Recognition of a universal stress protein by a nanobody

The target is a universal stress protein from Ligilactobacillus ubinensis, or possibly one domain of it.

Target sequence: MYKHILIGIDGSKQAKQAFTIGCSLAEALNAKISLLWVINRDRSMDISFGASEDFYREQAQYARENLQPYIKEATDKKLTVSENVLVGNAKNILADTFPKENGIDLIVIGQTGMNNIEKLVVGSHTSYVIRNSACDVLVVK

Starting nanobody (VHH): EVQLVESGGGLVQAGGSLRLSCVASGIDVDDHTMAWYRQPPGNERDWVATIMLDRAFYADSVKGRFTVSRDNAKNTLYLQMNSLEPEDTATYYCWDDYDEIWGQGTLVTVSS

Predicted starting complex, target first:
């Protein structure tokens, strides 16, 4: 039933696993994929003083370079895929703005944070998406 | 739970060097975008350096003097600070961008 799957990418091993699962679902469901990497620039963090616009632009370009292998892999599987690198409030963009503006009906993201005794640690971005997204969320371990 | 513990701060003469460490638990430092921030006395917290994948980014005020790196075997983020100036006096904080978690900070005082 899903037609447009958002996959959150951040360079982590768990995001790679989310990509693999998201692609498998897209193949099975004949869905298209949006890959999204958000460079976090959050106005609630007053500590962005000293960072220049060039700094965020350079990070975004580096993220685009690192998305290319994912794009190639998805394209090799004959999937319809888009590349998206945005700078802004990562939680809000992933949970609300991007899904709403692009008709996303499933968000696939990695669970982050493996610790010793508390193995079910869910990263703050993942927790926020679960609580605040209007569409279904699949968390990949 | 995710924890970040900074160490290596202290008193140093202008022109000197220090190496700060941030030992992480609950995450792998090479799997997250990590950063160093500093808070000068009586001022707001400023960005110092970020390491994203294999690339480092620096504030203009520290470029060429500071180097951020990781040691994955020790699960530790480092900040090598050279040619220190009195204006570098601050509490230095380690930051995990994905989990949005701070360490407790380590104080660096640069005397003239």
């Amino acid at each position: 039933m899903y037609k447009h799957i958002l996959i959150g990418i951040d360079g982590s091993k768990q995001a790679k696993q989310a990509f693999t699962i998201g692609c498998s679902l897209a193949e099975a469901l004949n869905a298209k994929i949006s890959l999204l990497w958000v460079i976090n620039r959050d106005r609630s963090m007053d500590i962005s003083f000293g960072a220049s616009e060039d700094f965020y632009r350079e990070q975004a370009q580096y993220a685009r370079e690192n998305l290319q292998p994912y794009i190639k892999e998805a394209t090799d599987k004959k999937l319809t895929v888009s590349e998206n690198v945005l700078v802004g409030n990562a939680k809000n963009i992933l949970a609300d703005t991007f899904p709403k503006e692009n008709g996303i009906d499933l968000i696939v993201i990695g669970q982050t944070g493996m610790n010793n005794i508390e193995k079910l640690v869910v990263g703050s971005h993942t927790s926020y998406v679960i609580r605040n997204s209007a569409c279904d969320v699949l968390v990949v371990k | 739970e995710v924890q970040l513990v900074e160490s290596g701060g202290g008193l140093v003469q202008a022109g000197g060097s220090l190496r700060l460490s941030c030992v992480a638990s609950g995450i792998d430092v090479d799997d997250h975008t990590m950063a160093w921030y500093r808070q000068p006395p009586g001022n707001e917290r400023d960005w110092v350096a970020t390491i994203m994948l294999d690339r480092a980014f620096y504030a203009d005020s520290v470029k060429g003097r500071f180097t951020v790196s990781r040691d994955n075997a020790k699960n530790t983020l480092y900040l090598q600070m050279n040619s220190l100036e009195p204006e570098d006096t601050a509490t230095y904080y380690c930051w995990d961008d994905y989990d949005e978690i701070w360490g407790q900070g380590t104080l660096v005082t640069v005397s003239s």

Residues are numbered sequentially along each chain, not by an antibody convention. The site on the target includes a helical stretch from F55 to N66, strand residues W37, I39 and N40, and loops around S12, I47, T112 and S124, with K13, K91 and H125 alongside. All structures and outcomes described here are computed, with predictions judged at the interface, and none is measured.

1. The first mutant changes the nanobody's D to Y at position 31 (CDR1) and L to G at position 53 (CDR2). D31 forms a salt bridge and a hydrogen bond with target K13, while L53 rests against target G11, W37, Y62 and N66. Predicted binding is reduced. Y31 reaches target D10, S12 and T112, but the salt bridge is gone, and G53 only grazes Y62. Either the lost charge pair or the stripped hydrophobic contact could be responsible.

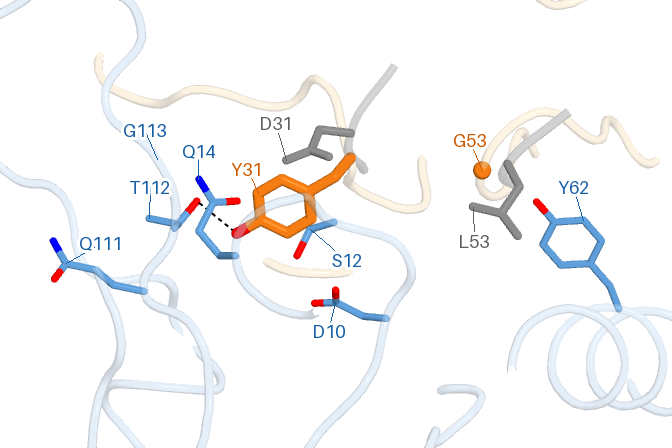
Positions 31 (D to Y) and 53 (L to G), with old side chains gray, new ones orange and target residues, including S12, Y62 and T112, blue. Each close-up shows one of several predicted models, with close polar atoms joined by dashes; the description keeps to bonds found in a majority of the models.

2. The starting design next receives G to F at position 26 (CDR1) and L to H at position 53. G26 lies at the fringe of target G113 to N115, and L53 covers the patch around target W37. The calculation disfavors the pair. F26 finds target V121, but H53 keeps only Y62, and the binder's D31 loses its salt bridge. A flat, polar ring may fit this patch less well than an aliphatic chain, though neither change is tested alone.

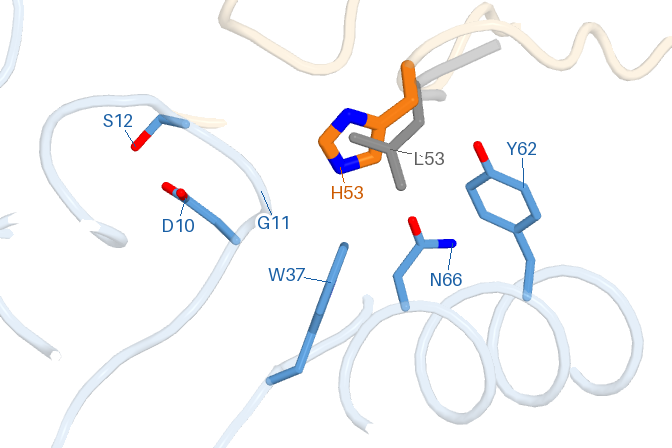
L to H at position 53, beside target G11, W37, Y62 and N66.

3. This mutant has one change, D to N at position 99 (CDR3), where D99 makes a backbone hydrogen bond with target S124. Predicted affinity is higher, and the mutant becomes the running best. N99 keeps that bond and adds another to the backbone of S124, while the binder's E100 no longer sits close to the like-charged target D42. The amide probably helps because it can donate a hydrogen bond and removes a charge from an acidic loop.

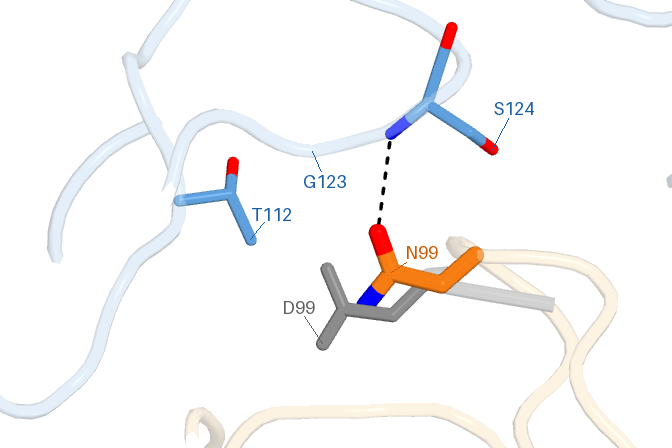
D to N at position 99, with target T112, G123 and S124.

4. Two changes follow: R to T at position 55 (CDR2) and Y to F at position 98 (CDR3). R55 lies against target Y62, while Y98 touches target T112 and H125 and hydrogen-bonds with S124, H125 and T126. The mutant underperforms badly in silico. T55 still contacts Y62 and adds a hydrogen bond, but F98 loses the bonds to H125 and T126. Keeping the ring without its hydroxyl may be costly, as may shortening the arginine.

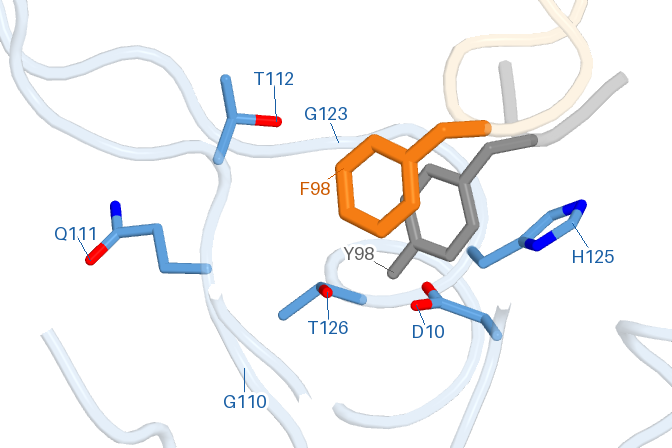
Y to F at position 98, among target T112, G123, H125 and T126.

5. Here the changes are G to E at position 26, D to E at position 30, L to I at position 53 and Y to I at position 98. In the running best, G26 bonds backbone to backbone with target M114, D30 pairs with target K13, L53 covers the W37 patch, and Y98 sits by target T112 and H125. The set is favored by the calculation and carried forward. E26 gains a salt bridge to target K119, E30 keeps the K13 bridge and adds packing, and I53 retains leucine's partners. I98 lies against target D10 and T112, so an aromatic ring is not required there. Added charge pairing with preserved hydrophobic contact is a plausible reason, but no single change can take the credit.

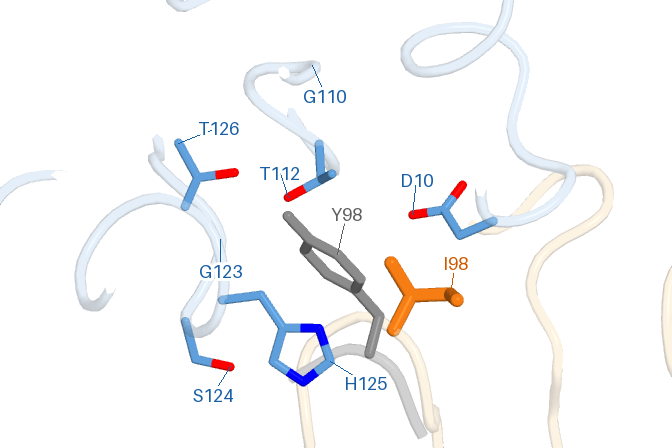
Y to I at position 98, near target D10, T112, H125 and T126.

6. The change is I to L at position 27 (CDR1), whose isoleucine rests on target G113. Predicted binding is essentially unchanged, and I27 stays. L27 only brushes G113, which suggests that this small contact depends little on how the side chain branches.

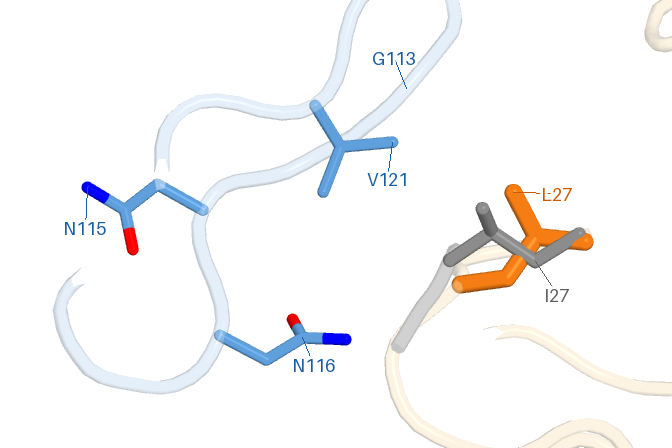
I to L at position 27, near target G113, N115 and V121.

7. This mutant combines I to L at position 27, D to E at position 28, E to G at position 30 and D to G at position 97 (CDR3). I27 touches target G113 and E30 pairs with target K13, whereas D28 only skims K13, and D97 only skims target N40 and H125. Predicted affinity is far lower. The nanobody docks differently, with the three altered CDR1 residues off the target and G97 making a backbone bond with target S44. Since L27 alone is neutral, the lost charge at 30 or 97 is the more likely cause.

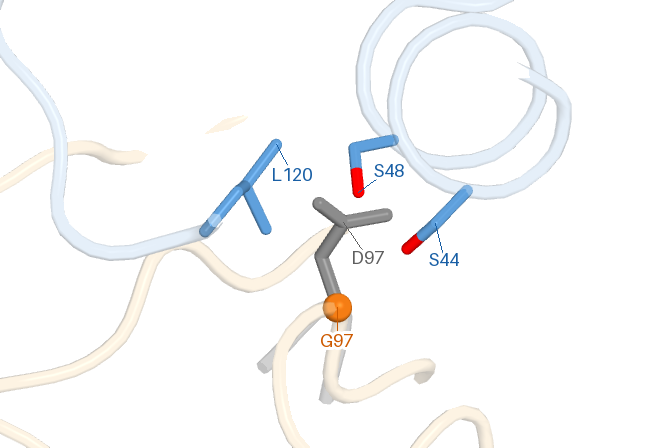
D to G at position 97, with the earlier binder superposed on the mutant's pose, near target S44, S48 and L120.

8. The next changes are R to L at position 55 and N to Q at position 99. R55 contacts target Y62, and N99 hydrogen-bonds with target T112 and S124. Together they are predicted to destabilize the complex greatly. Both new residues keep those partners, although the binder's E26 loses target K119 and its I98 loses T112. The local contacts do little to explain so large a drop.

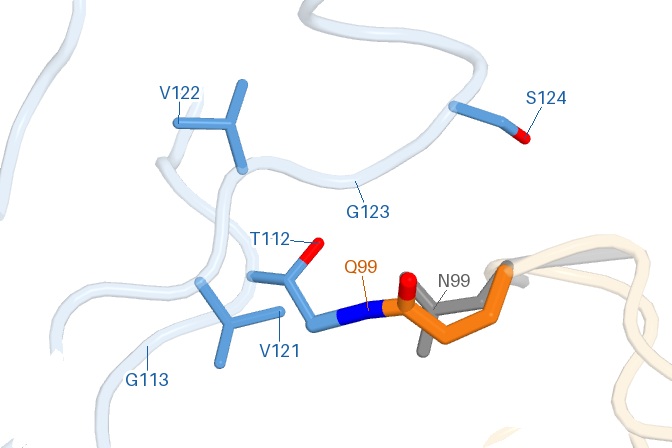
N to Q at position 99, with target T112, G113 and S124.

9. A single change, D to P at position 54 (CDR2), replaces a residue that hydrogen-bonds with target Y62. The calculation strongly disfavors it and yields no reliable binding arrangement. Proline cannot supply aspartate's side-chain bond, and its ring restricts the backbone, so it may distort the loop that presents the binder's M52 and I53.

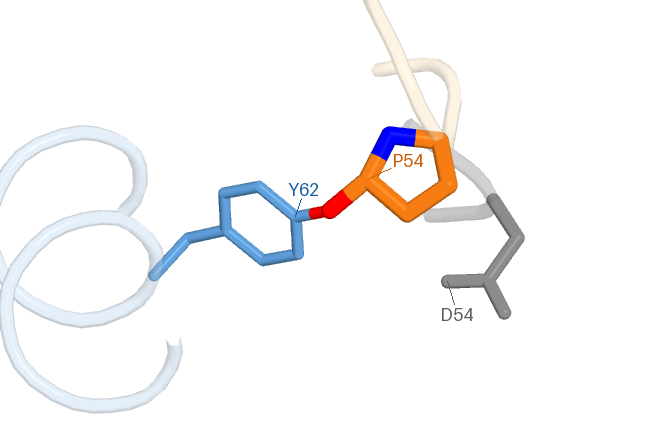
D to P at position 54, beside target Y62.

10. Another single change is D to H at position 97, where D97 makes only glancing contact with target N40 and H125. Predicted binding is greatly reduced. The nanobody shifts to another pose, in which H97 bonds with target S44 and S48 and touches M45 and L120. These new contacts do not make up for the move. The small, acidic D97 apparently helps maintain the original arrangement despite touching so little.

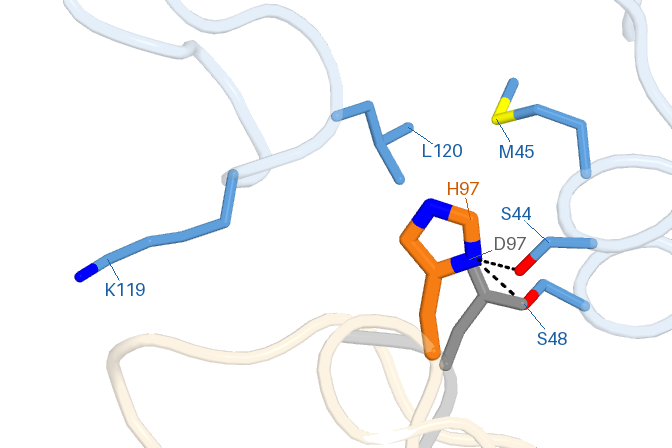
D to H at position 97, with the earlier binder superposed on the mutant's pose, near target S44, M45, S48 and L120.

11. The mutant carries I to P at position 53 and N to T at position 99. I53 occupies the patch around target W37, and N99 bonds with target T112 and S124. It falls far short of the running best in silico. The pose changes, and neither new residue holds a consistent contact. Disturbing two separate anchors probably undoes the fit, though their shares cannot be separated.

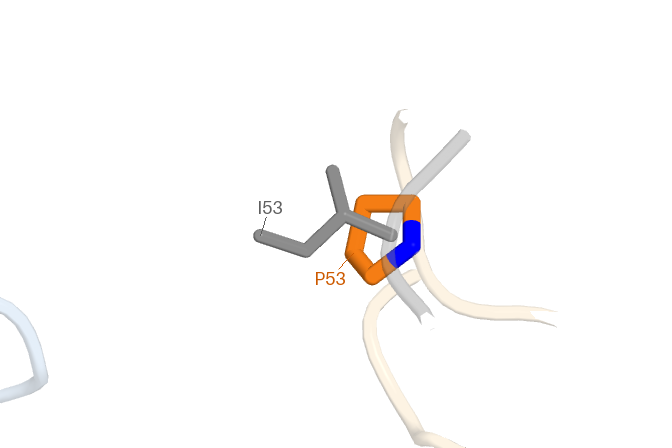
I to P at position 53, with the earlier binder superposed on the mutant's pose and no target residue near enough to draw.

12. Here D to P at position 31 accompanies D to W at position 54. In the running best, D31 just reaches target G11 and S12, and D54 bonds with target Y62. Predicted affinity is much lower, and no dependable pose emerges. Proline may strain CDR1, or tryptophan may be too bulky for a place held by a short polar residue.

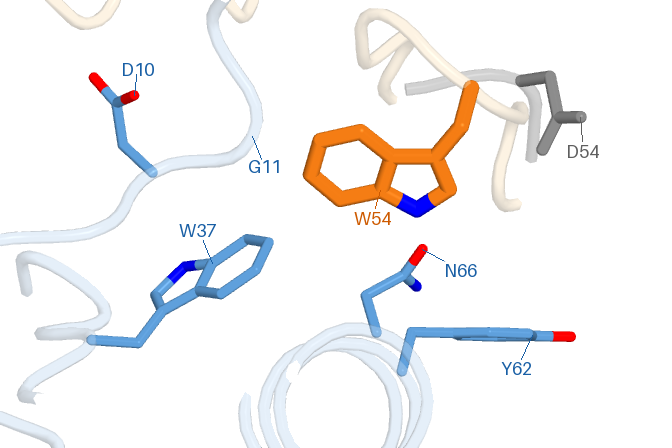
D to W at position 54, near target G11, W37, Y62 and N66.

13. The changes are E to K at position 30, D to Q at position 31, A to L at position 59 (CDR2) and D to E at position 97. E30 pairs with target K13, D31 and D97 make marginal contacts, and A59 makes no lasting one. The combination is heavily disfavored by the calculation, which cannot place the nanobody with confidence. A lysine facing K13 would turn attraction into repulsion, but the other changes may contribute too.

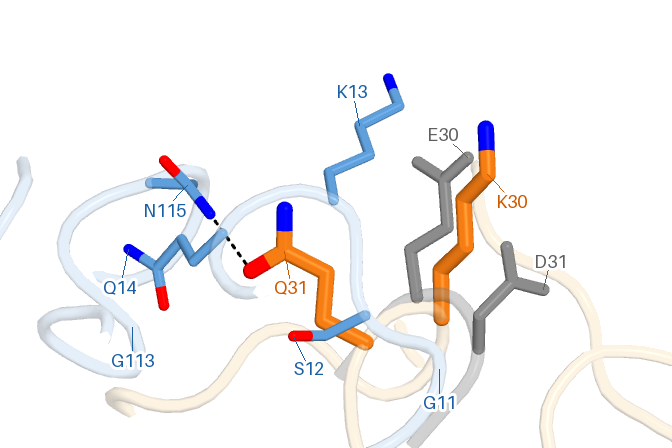
E to K at position 30 and D to Q at position 31, near target S12, K13 and Q14.

14. This mutant pairs D to N at position 31 with D to R at position 97. D31 lightly touches target G11 and S12, and D97 lightly touches target N40 and H125. Predicted binding drops sharply. In an altered pose, N31 is off the target and R97 lies against target S44 and M45. The resemblance to mutants 7 and 10 points to position 97 as the likely cause.

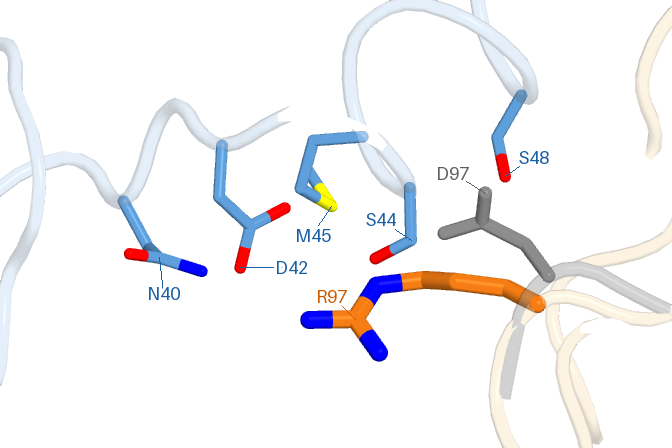
D to R at position 97, with the earlier binder superposed on the mutant's pose, near target N40, S44 and M45.

15. The changes are R to I at position 55, D to E at position 97, N to S at position 99 and E to Q at position 100 (CDR3). R55 meets target Y62, D97 borders target N40, and N99 bonds with target T112 and S124. E100 bonds with target N40 and H125 and forms a salt bridge with K91. The set is predicted to destabilize the complex severely, leaving no trustworthy pose. Glutamine cannot keep the salt bridge, which is one plausible cause among several.

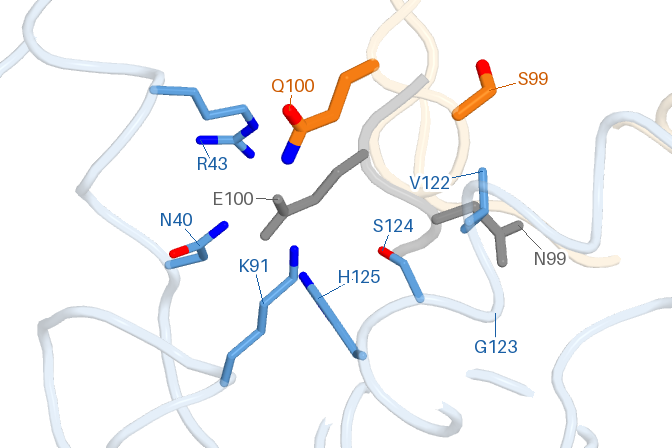
E to Q at position 100 and N to S at position 99, with target N40, K91, S124 and H125.

16. Next, D to V at position 31 joins R to L at position 55. D31 sits at the edge of target G11 and S12, and R55 rests on target Y62. The mutant underperforms by a wide margin in silico, and its placement is uncertain. Both changes trade a charged side chain for a hydrophobic one. Every mutant lacking R55 fares much worse, which suggests a role for arginine, although it is never replaced alone.

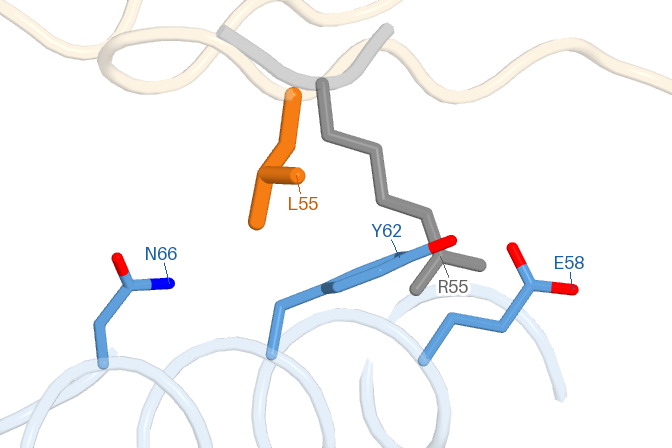
R to L at position 55, beside target E58, Y62 and N66.

17. This mutant has D to N at position 31 and A to G at position 59. D31 grazes target G11 and S12, and A59 has no regular partner. Predicted binding is improved, and both changes are kept. N31 remains peripheral and G59 makes no steady contact. Elsewhere, the binder's D97 now bonds with and rests against target N40, N99 exchanges T112 and S124 for the backbone of target G113, and E26 loses its salt bridge. The benefit seems indirect, and the contacts do not show which change produces it.

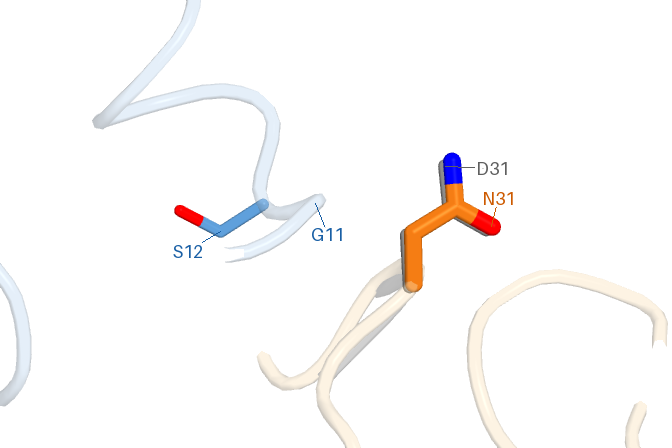
D to N at position 31, next to target G11 and S12.

Mutant 17 is the overall best, with a confidently predicted interface and much higher predicted affinity than the starting design. It accumulates the changes of mutants 3, 5 and 17: E26, E30, N31, I53, G59, I98 and N99.

Final sequence: EVQLVESGGGLVQAGGSLRLSCVASEIDVENHTMAWYRQPPGNERDWVATIMIDRAFYGDSVKGRFTVSRDNAKNTLYLQMNSLEPEDTATYYCWDDINEIWGQGTLVTVSS

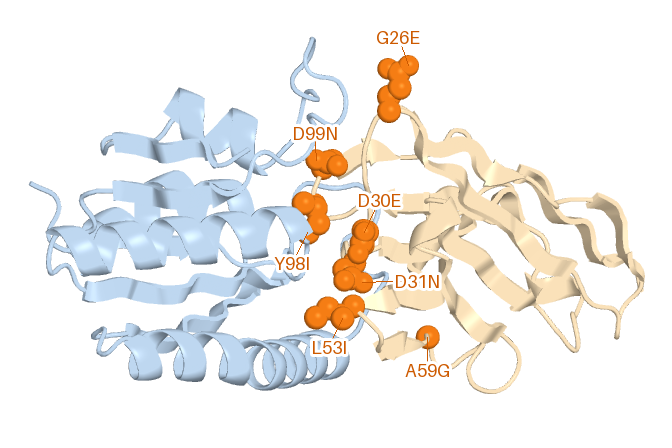
The final complex, with the target pale blue, the nanobody pale orange and side chains that differ from the start as orange spheres.

Against this target, the predictions favor a hydrophobic CDR2 face. The binder's M52 and a branched aliphatic residue at 53 cover target W37 and Y62, supported by F57 against target F55, E58 and Q59. Binder Y37, R45, W47, W95 and W102, none of them varied, lie against target M45, I47, A51 and F55. In CDR3, the favored pattern is aspartate at 97 beside target N40, isoleucine at 98 against D10 and T112, asparagine at 99 bonding to the target backbone, and glutamate at 100 pairing with K91. Target K13 is best faced by acidic CDR1 residues, with D28 providing the final salt bridge, while position 31 accepts a small neutral amide.

The clearest changes to avoid, each disfavored alone, are proline at 54 and histidine at 97. Combined changes also argue against any other replacement tried for D97, against losing R55, against glycine, histidine or proline at 53, and against a positive charge facing target K13. New contacts at one position bring no predicted benefit in these mutants when the nanobody leaves its original pose.